# Pairing a minibinder with a strand of an AsnC-family regulator

An exposed β-strand offers backbone hydrogen bonds that almost any sequence could satisfy. A binder must also fit the side chains around that strand, which here mix aromatic, aliphatic, polar and charged groups. The target was an AsnC-family transcriptional regulator from Paracoccus, possibly a single domain of it, and the binder was an 85-residue miniprotein.

Target sequence: MRPVFVQFRCSPGKTYEVADAIYDREIVSELYSTSGDYDLLAKIYVPEDQDVGHYLSEKLFDIPHIVRTLTTMTFKAF

Starting binder: SNMTPEEEKLLAKLLELLKEAAKGADLQFGANVAEAILEKIHVPMTIIVTYEQDKNGNSALDVTIEFADGSMKIVLKGSRSADDQ

Structure prediction before any mutation:
């Protein structure tokens, strides 16, 4: 399992509903409300043998009210 | 940085692949090339891969590589629109 960070921009007034739906998918280790260009930040564990983009799309893409996502992967452990 | 000539040639080849990944906004391809760079180029560095996606099928891939000694910073960006499919 590798950690991947996903930020979500939600439709106005829908952030709580989106957060609840994300939690129900049972793939999120941490989920935060954020300020700025995005509304939510999730830490998600993805199986190392899976395509990250496909995995996230399969698990999250049908959630309504997500306007856009930003997925961040890092490749150095401090 | 103290890359060998062999490492310099290999990095250039891997950066061309990374550019292709960015051009296609291909997150997994970009991640796979980033891992290869870290495995084969023996200069301490960090690599960050970000992938933006919207509901209309537009996507963008950004890759930033920074050598730990500050000697080199490489930024590669690319995007793909839904209309390009």
């Amino acid at each position: 399992m590798r950690p991947v960070f996903v930020q979500f921009r939600c439709s106005p007034g829908k952030t709580y509903e989106v957060a609840d739906a994300i939690y129900d998918r049972e793939i999120v280790s941490e989920l935060y409300s954020t300020s700025g260009d995005y509304d939510l930040l999730a830490k998600i564990y993805v199986p190392e043998d899976q395509d990250v983009g496909h995995y996230l799309s399969e698990k999250l893409f049908d959630i309504p009210h997500i306007v856009r996502t930003l997925t961040t992967m890092t490749f150095k452990a401090f | 940085s103290n890359m060998t000539p062999e490492e310099e040639k290999l990095l250039a080849k891997l950066l061309e692949l990374l550019k292709e990944a960015a051009k296609g906004a291909d997150l997994q391809f970009g991640a796979n090339v980033a891992e290869a760079i870290l495995e084969k180029i023996h200069v301490p560095m960090t690599i960050i891969v970000t992938y933006e996606q919207d509901k209309n099928g537009n996507s963008a891939l950004d890759v930033t590589i920074e050598f730990a000694d500050g000697s080199m910073k490489i930024v590669l960006k690319g995007s793909r629109s839904a209309d390009d499919q």

All structures, and all judgments of whether binding rose, fell or held, were computed rather than measured.

In the starting model, the binder's first strand ran along target residues Val67 to Phe75, with its second helix alongside. Each trial mutated the template, meaning the best design up to that point.

## Trial 1: Ile47→Lys

Binder Ile47, on the first strand, made a backbone hydrogen bond with target Phe75 and rested against its side chain. With Ile47→Lys introduced, predicted affinity fell sharply. No reliable pose emerged, possibly because a charged amine is costly to bury beside a nonpolar ring.

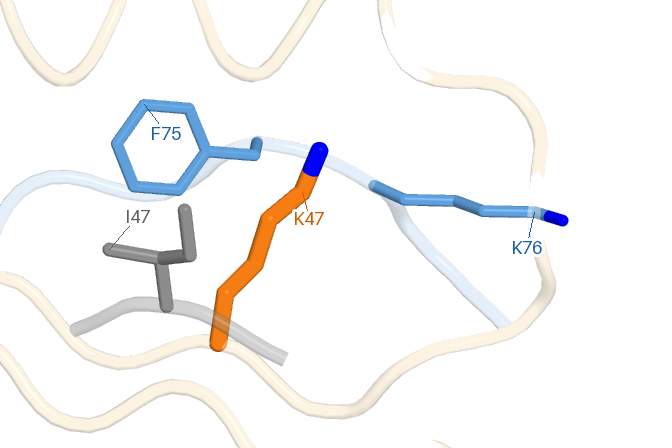
Ile47→Lys near target Phe75 and Lys76, with the old side chain gray, the new one orange and target residues blue. Each close-up shows one of several predicted models, with close polar atoms joined by dashes; the text goes by what most predictions agree on, which may be fewer bonds.

## Trial 2: Ala34→Arg

Binder Ala34 touched target Phe75 from the second helix. In the Ala34→Arg variant, the binder's modelled hold was far weaker. The complex could not be placed with confidence, and the long, charged arginine probably found no room.

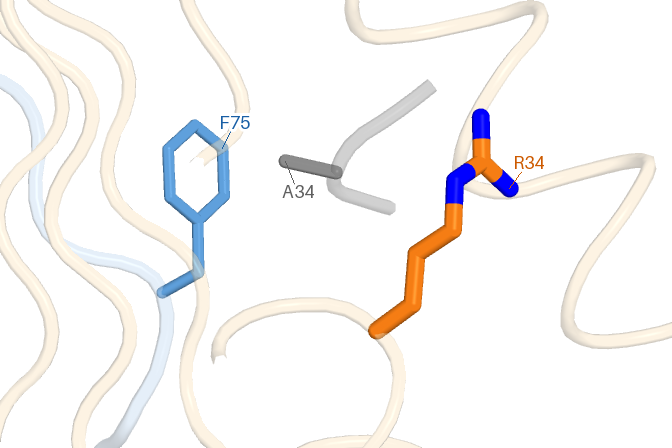
Ala34→Arg, overlaid on the template's pose, beside target Phe75.

## Trial 3: Thr46→Phe + Gln53→Tyr

On the binder's strand, Thr46 lay against target Lys76 and Phe78, while Gln53 paired with the backbone of target Thr69. The computed interaction with the Thr46→Phe + Gln53→Tyr variant was essentially unaffected, and the template stayed.

Tyr53 kept the backbone bond and reached target Phe61, but Phe46 made no lasting contact. Other losses included the salt bridge from binder Glu35 to target Arg2. Gains and losses may have cancelled.

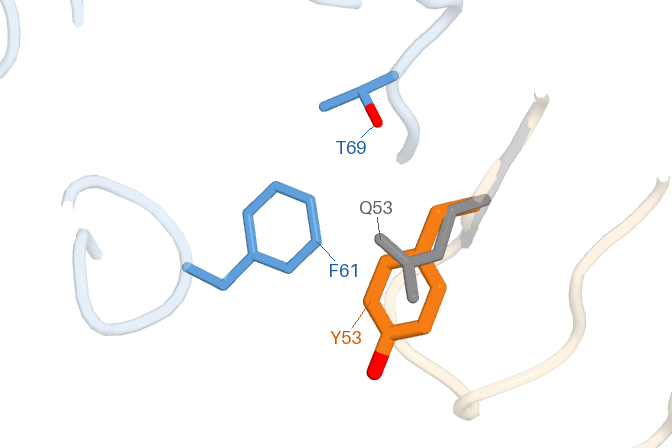
Gln53→Tyr with target Phe61 and Thr69.

## Trial 4: Leu27→Tyr

Binder Leu27, in the second helix, nestled against target Val52 and Met73. The predicted effect of Leu27→Tyr on binding was strongly unfavorable. Tyrosine kept both partners and added target Thr71, so the contacts did not explain the loss. Its rigid ring or hydroxyl may have fitted poorly.

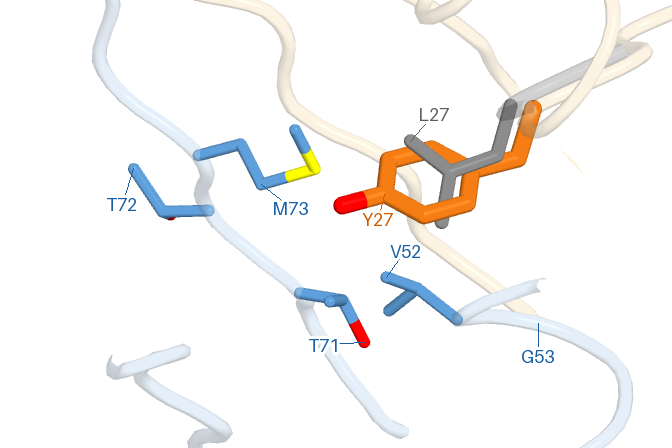
Leu27→Tyr among target Val52, Thr71 and Met73.

## Trial 5: Gln53→Leu

Binder Gln53 met the target only through its backbone bond to Thr69. Judged against the template, Gln53→Leu conferred improved predicted binding and was carried forward.

Leucine preserved that bond and packed against target Phe61, although binder Asp54 left target Arg68. A nonpolar side chain probably suited the aromatic neighbor better than glutamine's amide, which prefers water.

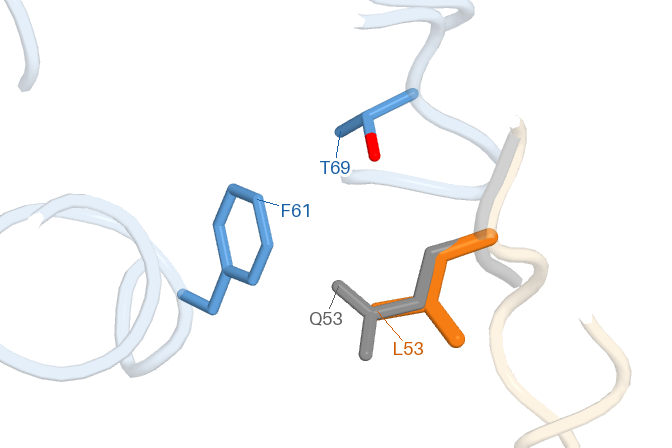
Gln53→Leu with target Phe61 and Thr69.

## Trial 6: Leu27→Lys + Leu38→Asp

This trial examined Leu27→Lys + Leu38→Asp in the binder's helix, where Leu27 touched target Val52 and Met73, and Leu38 touched target Phe75. Computed binding was greatly diminished, and no dependable pose was found. Charges facing nonpolar surfaces were the likely cause, though neither mutation could be blamed individually.

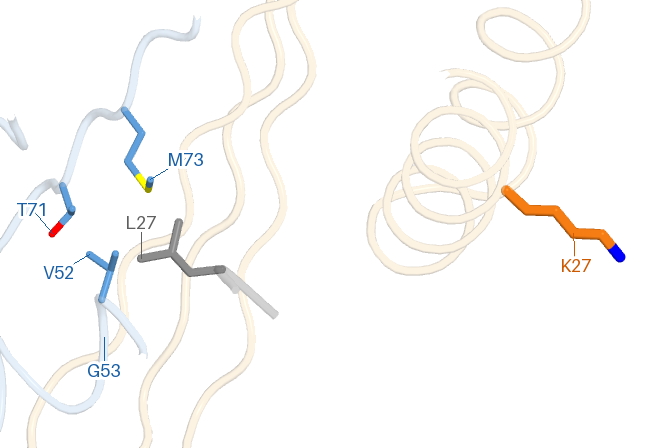
Leu27→Lys, overlaid on the template's pose, near target Val52, Gly53, Thr71 and Met73.

## Trial 7: Ala34→Phe

Binder Ala34 presented just a methyl group to target Phe75. With Ala34→Phe introduced, expected affinity dropped steeply.

The new ring still touched Phe75, but binder Leu27 shifted off target Val52, and binder Gln28 lost its contacts with target Asp51 and Val52. The added bulk seemed to have displaced the helix.

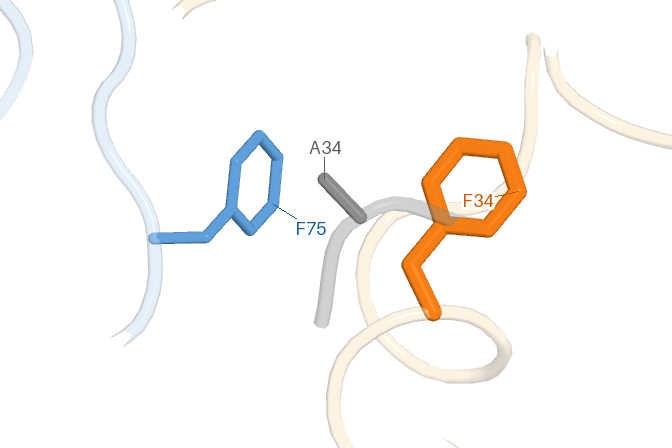
Ala34→Phe beside target Phe75, with the template overlaid on the variant's pose.

## Trial 8: Ala34→Tyr

Ala34→Tyr placed a hydroxyl-bearing ring at the same binder position facing target Phe75. This variant's predicted grip was much weaker, and its pose was uncertain. Since charged and aromatic replacements fared alike, size was the simplest explanation.

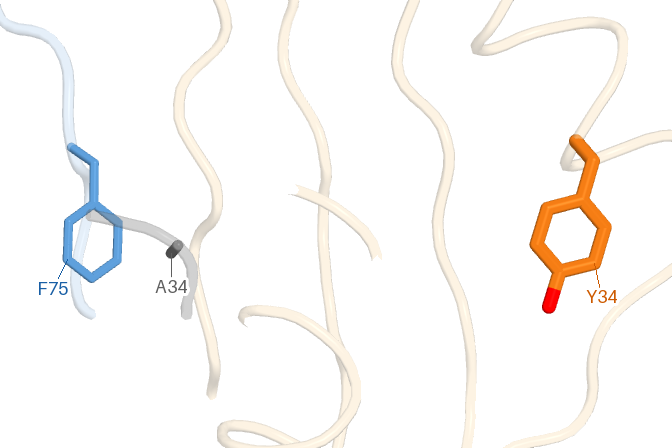
Ala34→Tyr, overlaid on the template's pose, beside target Phe75.

## Trial 9: Thr50→Lys

Binder Thr50 sat across the paired strands from target Thr72 and touched it. The modelled interaction benefited from Thr50→Lys, which joined Leu53 in the template.

Lysine contacted the same threonine. Elsewhere, binder Leu27 gained target Thr71 and binder Glu52 lost target Leu70. No new salt bridge appeared, and the contacts left the gain unexplained. Lysine's methylenes may have covered Thr72 while its charge stayed in water.

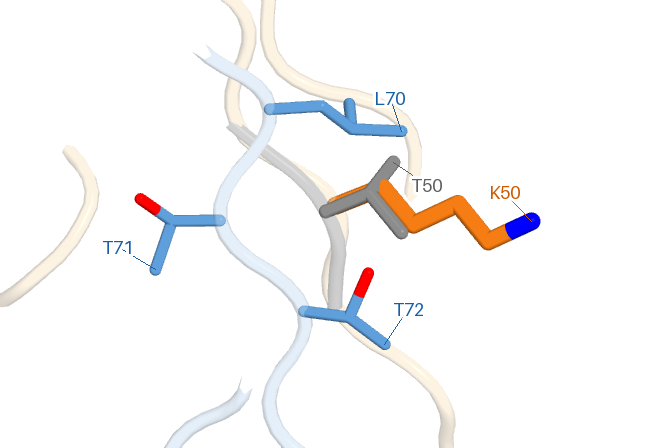
Thr50→Lys opposite target Leu70, Thr71 and Thr72.

## Trial 10: Glu52→Asn

Glu52, on the binder's strand, hydrogen-bonded to target Tyr38 and lay along target Arg68, forming a salt bridge with it. The computed effect of Glu52→Asn on binding was unfavorable. Asparagine kept only the bond to Tyr38, suggesting that the shorter, neutral side chain paid for losing Arg68.

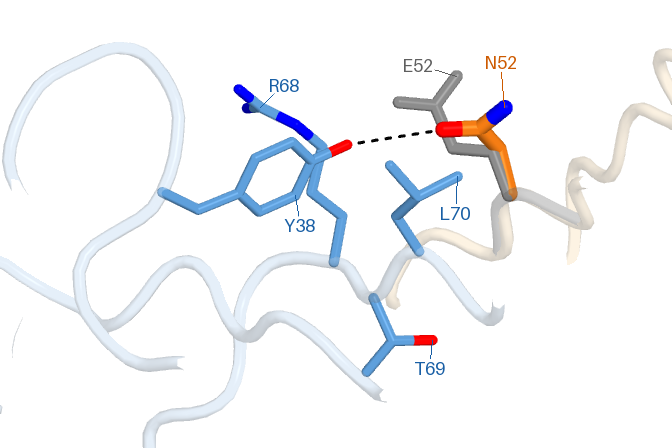
Glu52→Asn near target Tyr38, Arg68 and Leu70.

## Trial 11: Val49→Thr

Binder Val49 paired with the backbone of target Met73 and touched target Phe75. Relative to the template, Val49→Thr conferred no clear change in predicted binding and was not retained.

Threonine kept both interactions, probably because it shares valine's branched shape. Binder Leu53 lost target Phe61 without evident cost, a caution against reading too much into any single contact.

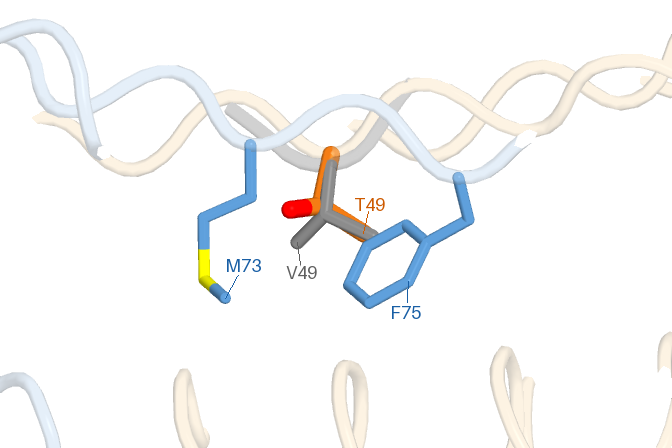
Val49→Thr with target Met73 and Phe75.

## Trial 12: Glu52→Met

Here Glu52→Met was examined, removing the binder carboxylate that engaged target Tyr38 and Arg68. Modelled binding was about the same, so glutamate stayed.

Methionine gave up the hydrogen bond and salt bridge but still lay against Arg68. Set beside the asparagine result, this suggested that reaching the arginine mattered more than pairing with its charge.

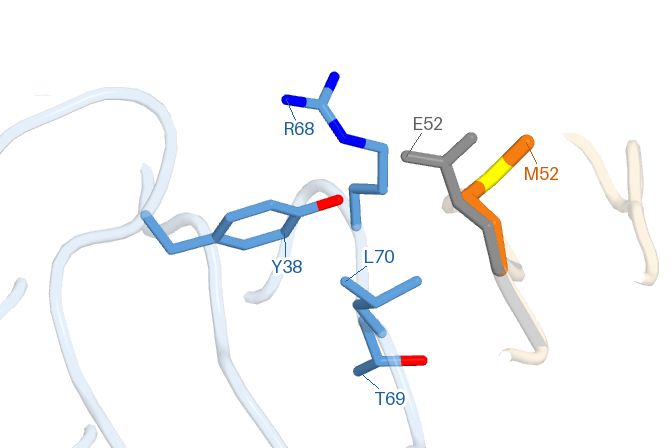
Glu52→Met near target Tyr38, Arg68 and Leu70.

## Trial 13: Ile47→Val

Binder Ile47 engaged target Phe75 through both backbone and side chain. With Ile47→Val introduced, predicted affinity fell.

Valine kept both interactions, but binder Leu27 lost target Thr71 and binder Leu38 lost target Lys76. Removing a single carbon may have loosened the packing between strand, helix and target.

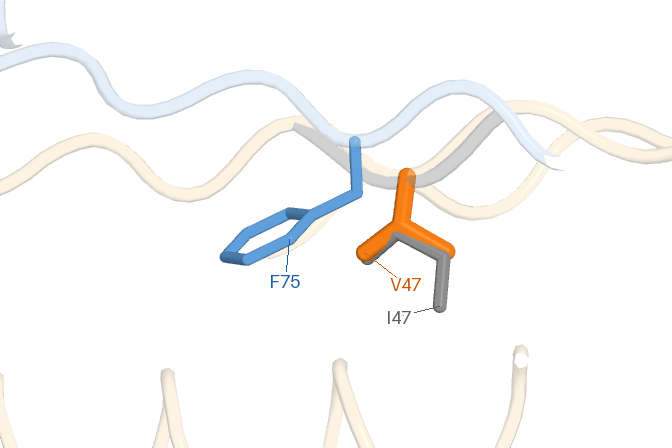
Ile47→Val against target Phe75.

## Trial 14: Leu27→Asn + Glu52→Gln

Binder Leu27 now touched target Val52, Thr71 and Met73, while binder Glu52 held target Tyr38 and Arg68. In the Leu27→Asn + Glu52→Gln variant, the computed hold was far weaker.

Asn27 only grazed Met73, whereas Gln52 kept both partners without the salt bridge. Because methionine had done without that bridge, lost packing at position 27 was the likelier cause, although neither mutation was tested alone.

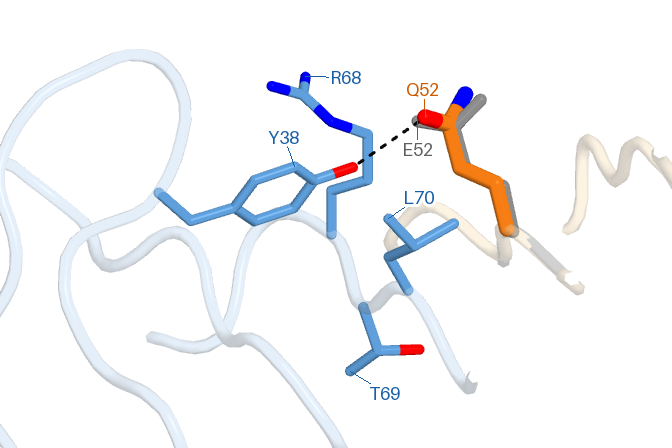
Glu52→Gln near target Tyr38, Arg68 and Leu70.

## Trial 15: Glu35→Ser

Glu35, in the binder's helix, formed a salt bridge with target Arg2 and leaned on target Phe75. The predicted interaction was largely unaffected by Glu35→Ser, which was not adopted. Serine lost the bridge and merely brushed Phe75. The charge pair probably added little, as is common when water competes for both partners.

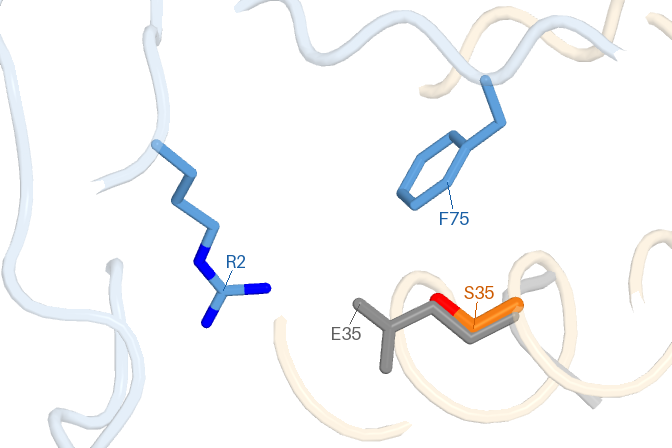
Glu35→Ser with target Arg2 and Phe75.

## Trial 16: Ala31→Ile + Leu38→Ile

In the template's helix, Ala31 touched target Met73, and Leu38 touched target Phe75 and Lys76. The expected effect of Ala31→Ile + Leu38→Ile on binding was favorable, and both were kept.

Ile31 spanned target Val52, Met73 and Phe75, and Ile38 added target Ala77, while binder Leu27 withdrew from target Val52 and Thr71. Fuller coverage of the nonpolar surface probably helped, but the credit could not be divided.

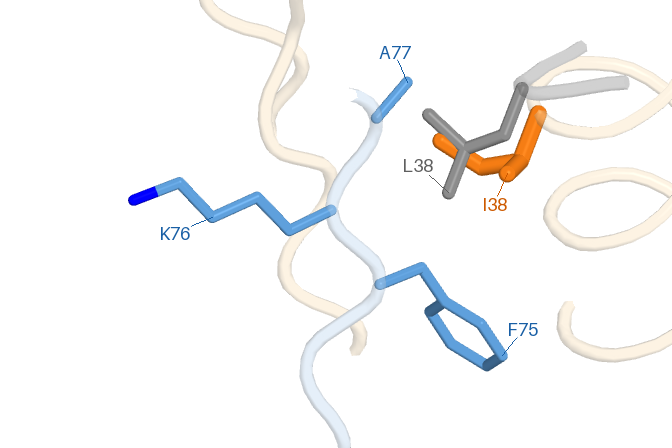
Leu38→Ile with target Phe75, Lys76 and Ala77.

## Ala31→Ile + Leu38→Ile + Thr50→Lys + Gln53→Leu

The best design of the series combined these four mutations. Its predicted binding was far better than that of the starting binder, and its interface was modelled with confidence.

Final binder: SNMTPEEEKLLAKLLELLKEAAKGADLQFGINVAEAIIEKIHVPMTIIVKYELDKNGNSALDVTIEFADGSMKIVLKGSRSADDQ

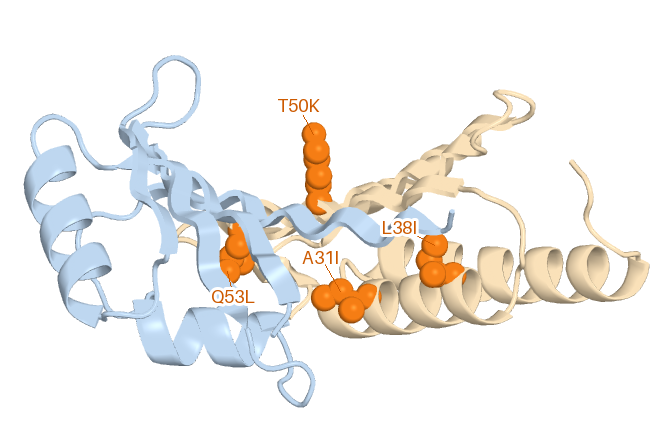
The whole final complex, with the target pale blue, the binder pale orange and side chains that differ from the start shown as orange spheres.

## What this target wants from a binder

The predictions favored a binder strand paired along target Val67 to Ala77, with close nonpolar packing around target Met73 and Phe75. On the binder, that meant isoleucine over valine at 47, a small alanine at 34, and isoleucines together at 31 and 38. Leucine was the best residue tried at 27, although its contacts receded in the final design.

Farther along the binder's strand, the predictions favored lysine at 50, leucine at 53 beside target Phe61, and a side chain at 52 long enough to lie against target Arg68. Threonine at 49 and serine at 35 were tolerated, and neither salt bridge appeared essential.

The models argued against bulk at binder position 34, tyrosine at 27, and charge at 47. With less certainty, since those mutations came in pairs, they also disfavored lysine or asparagine at 27 and aspartate at 38.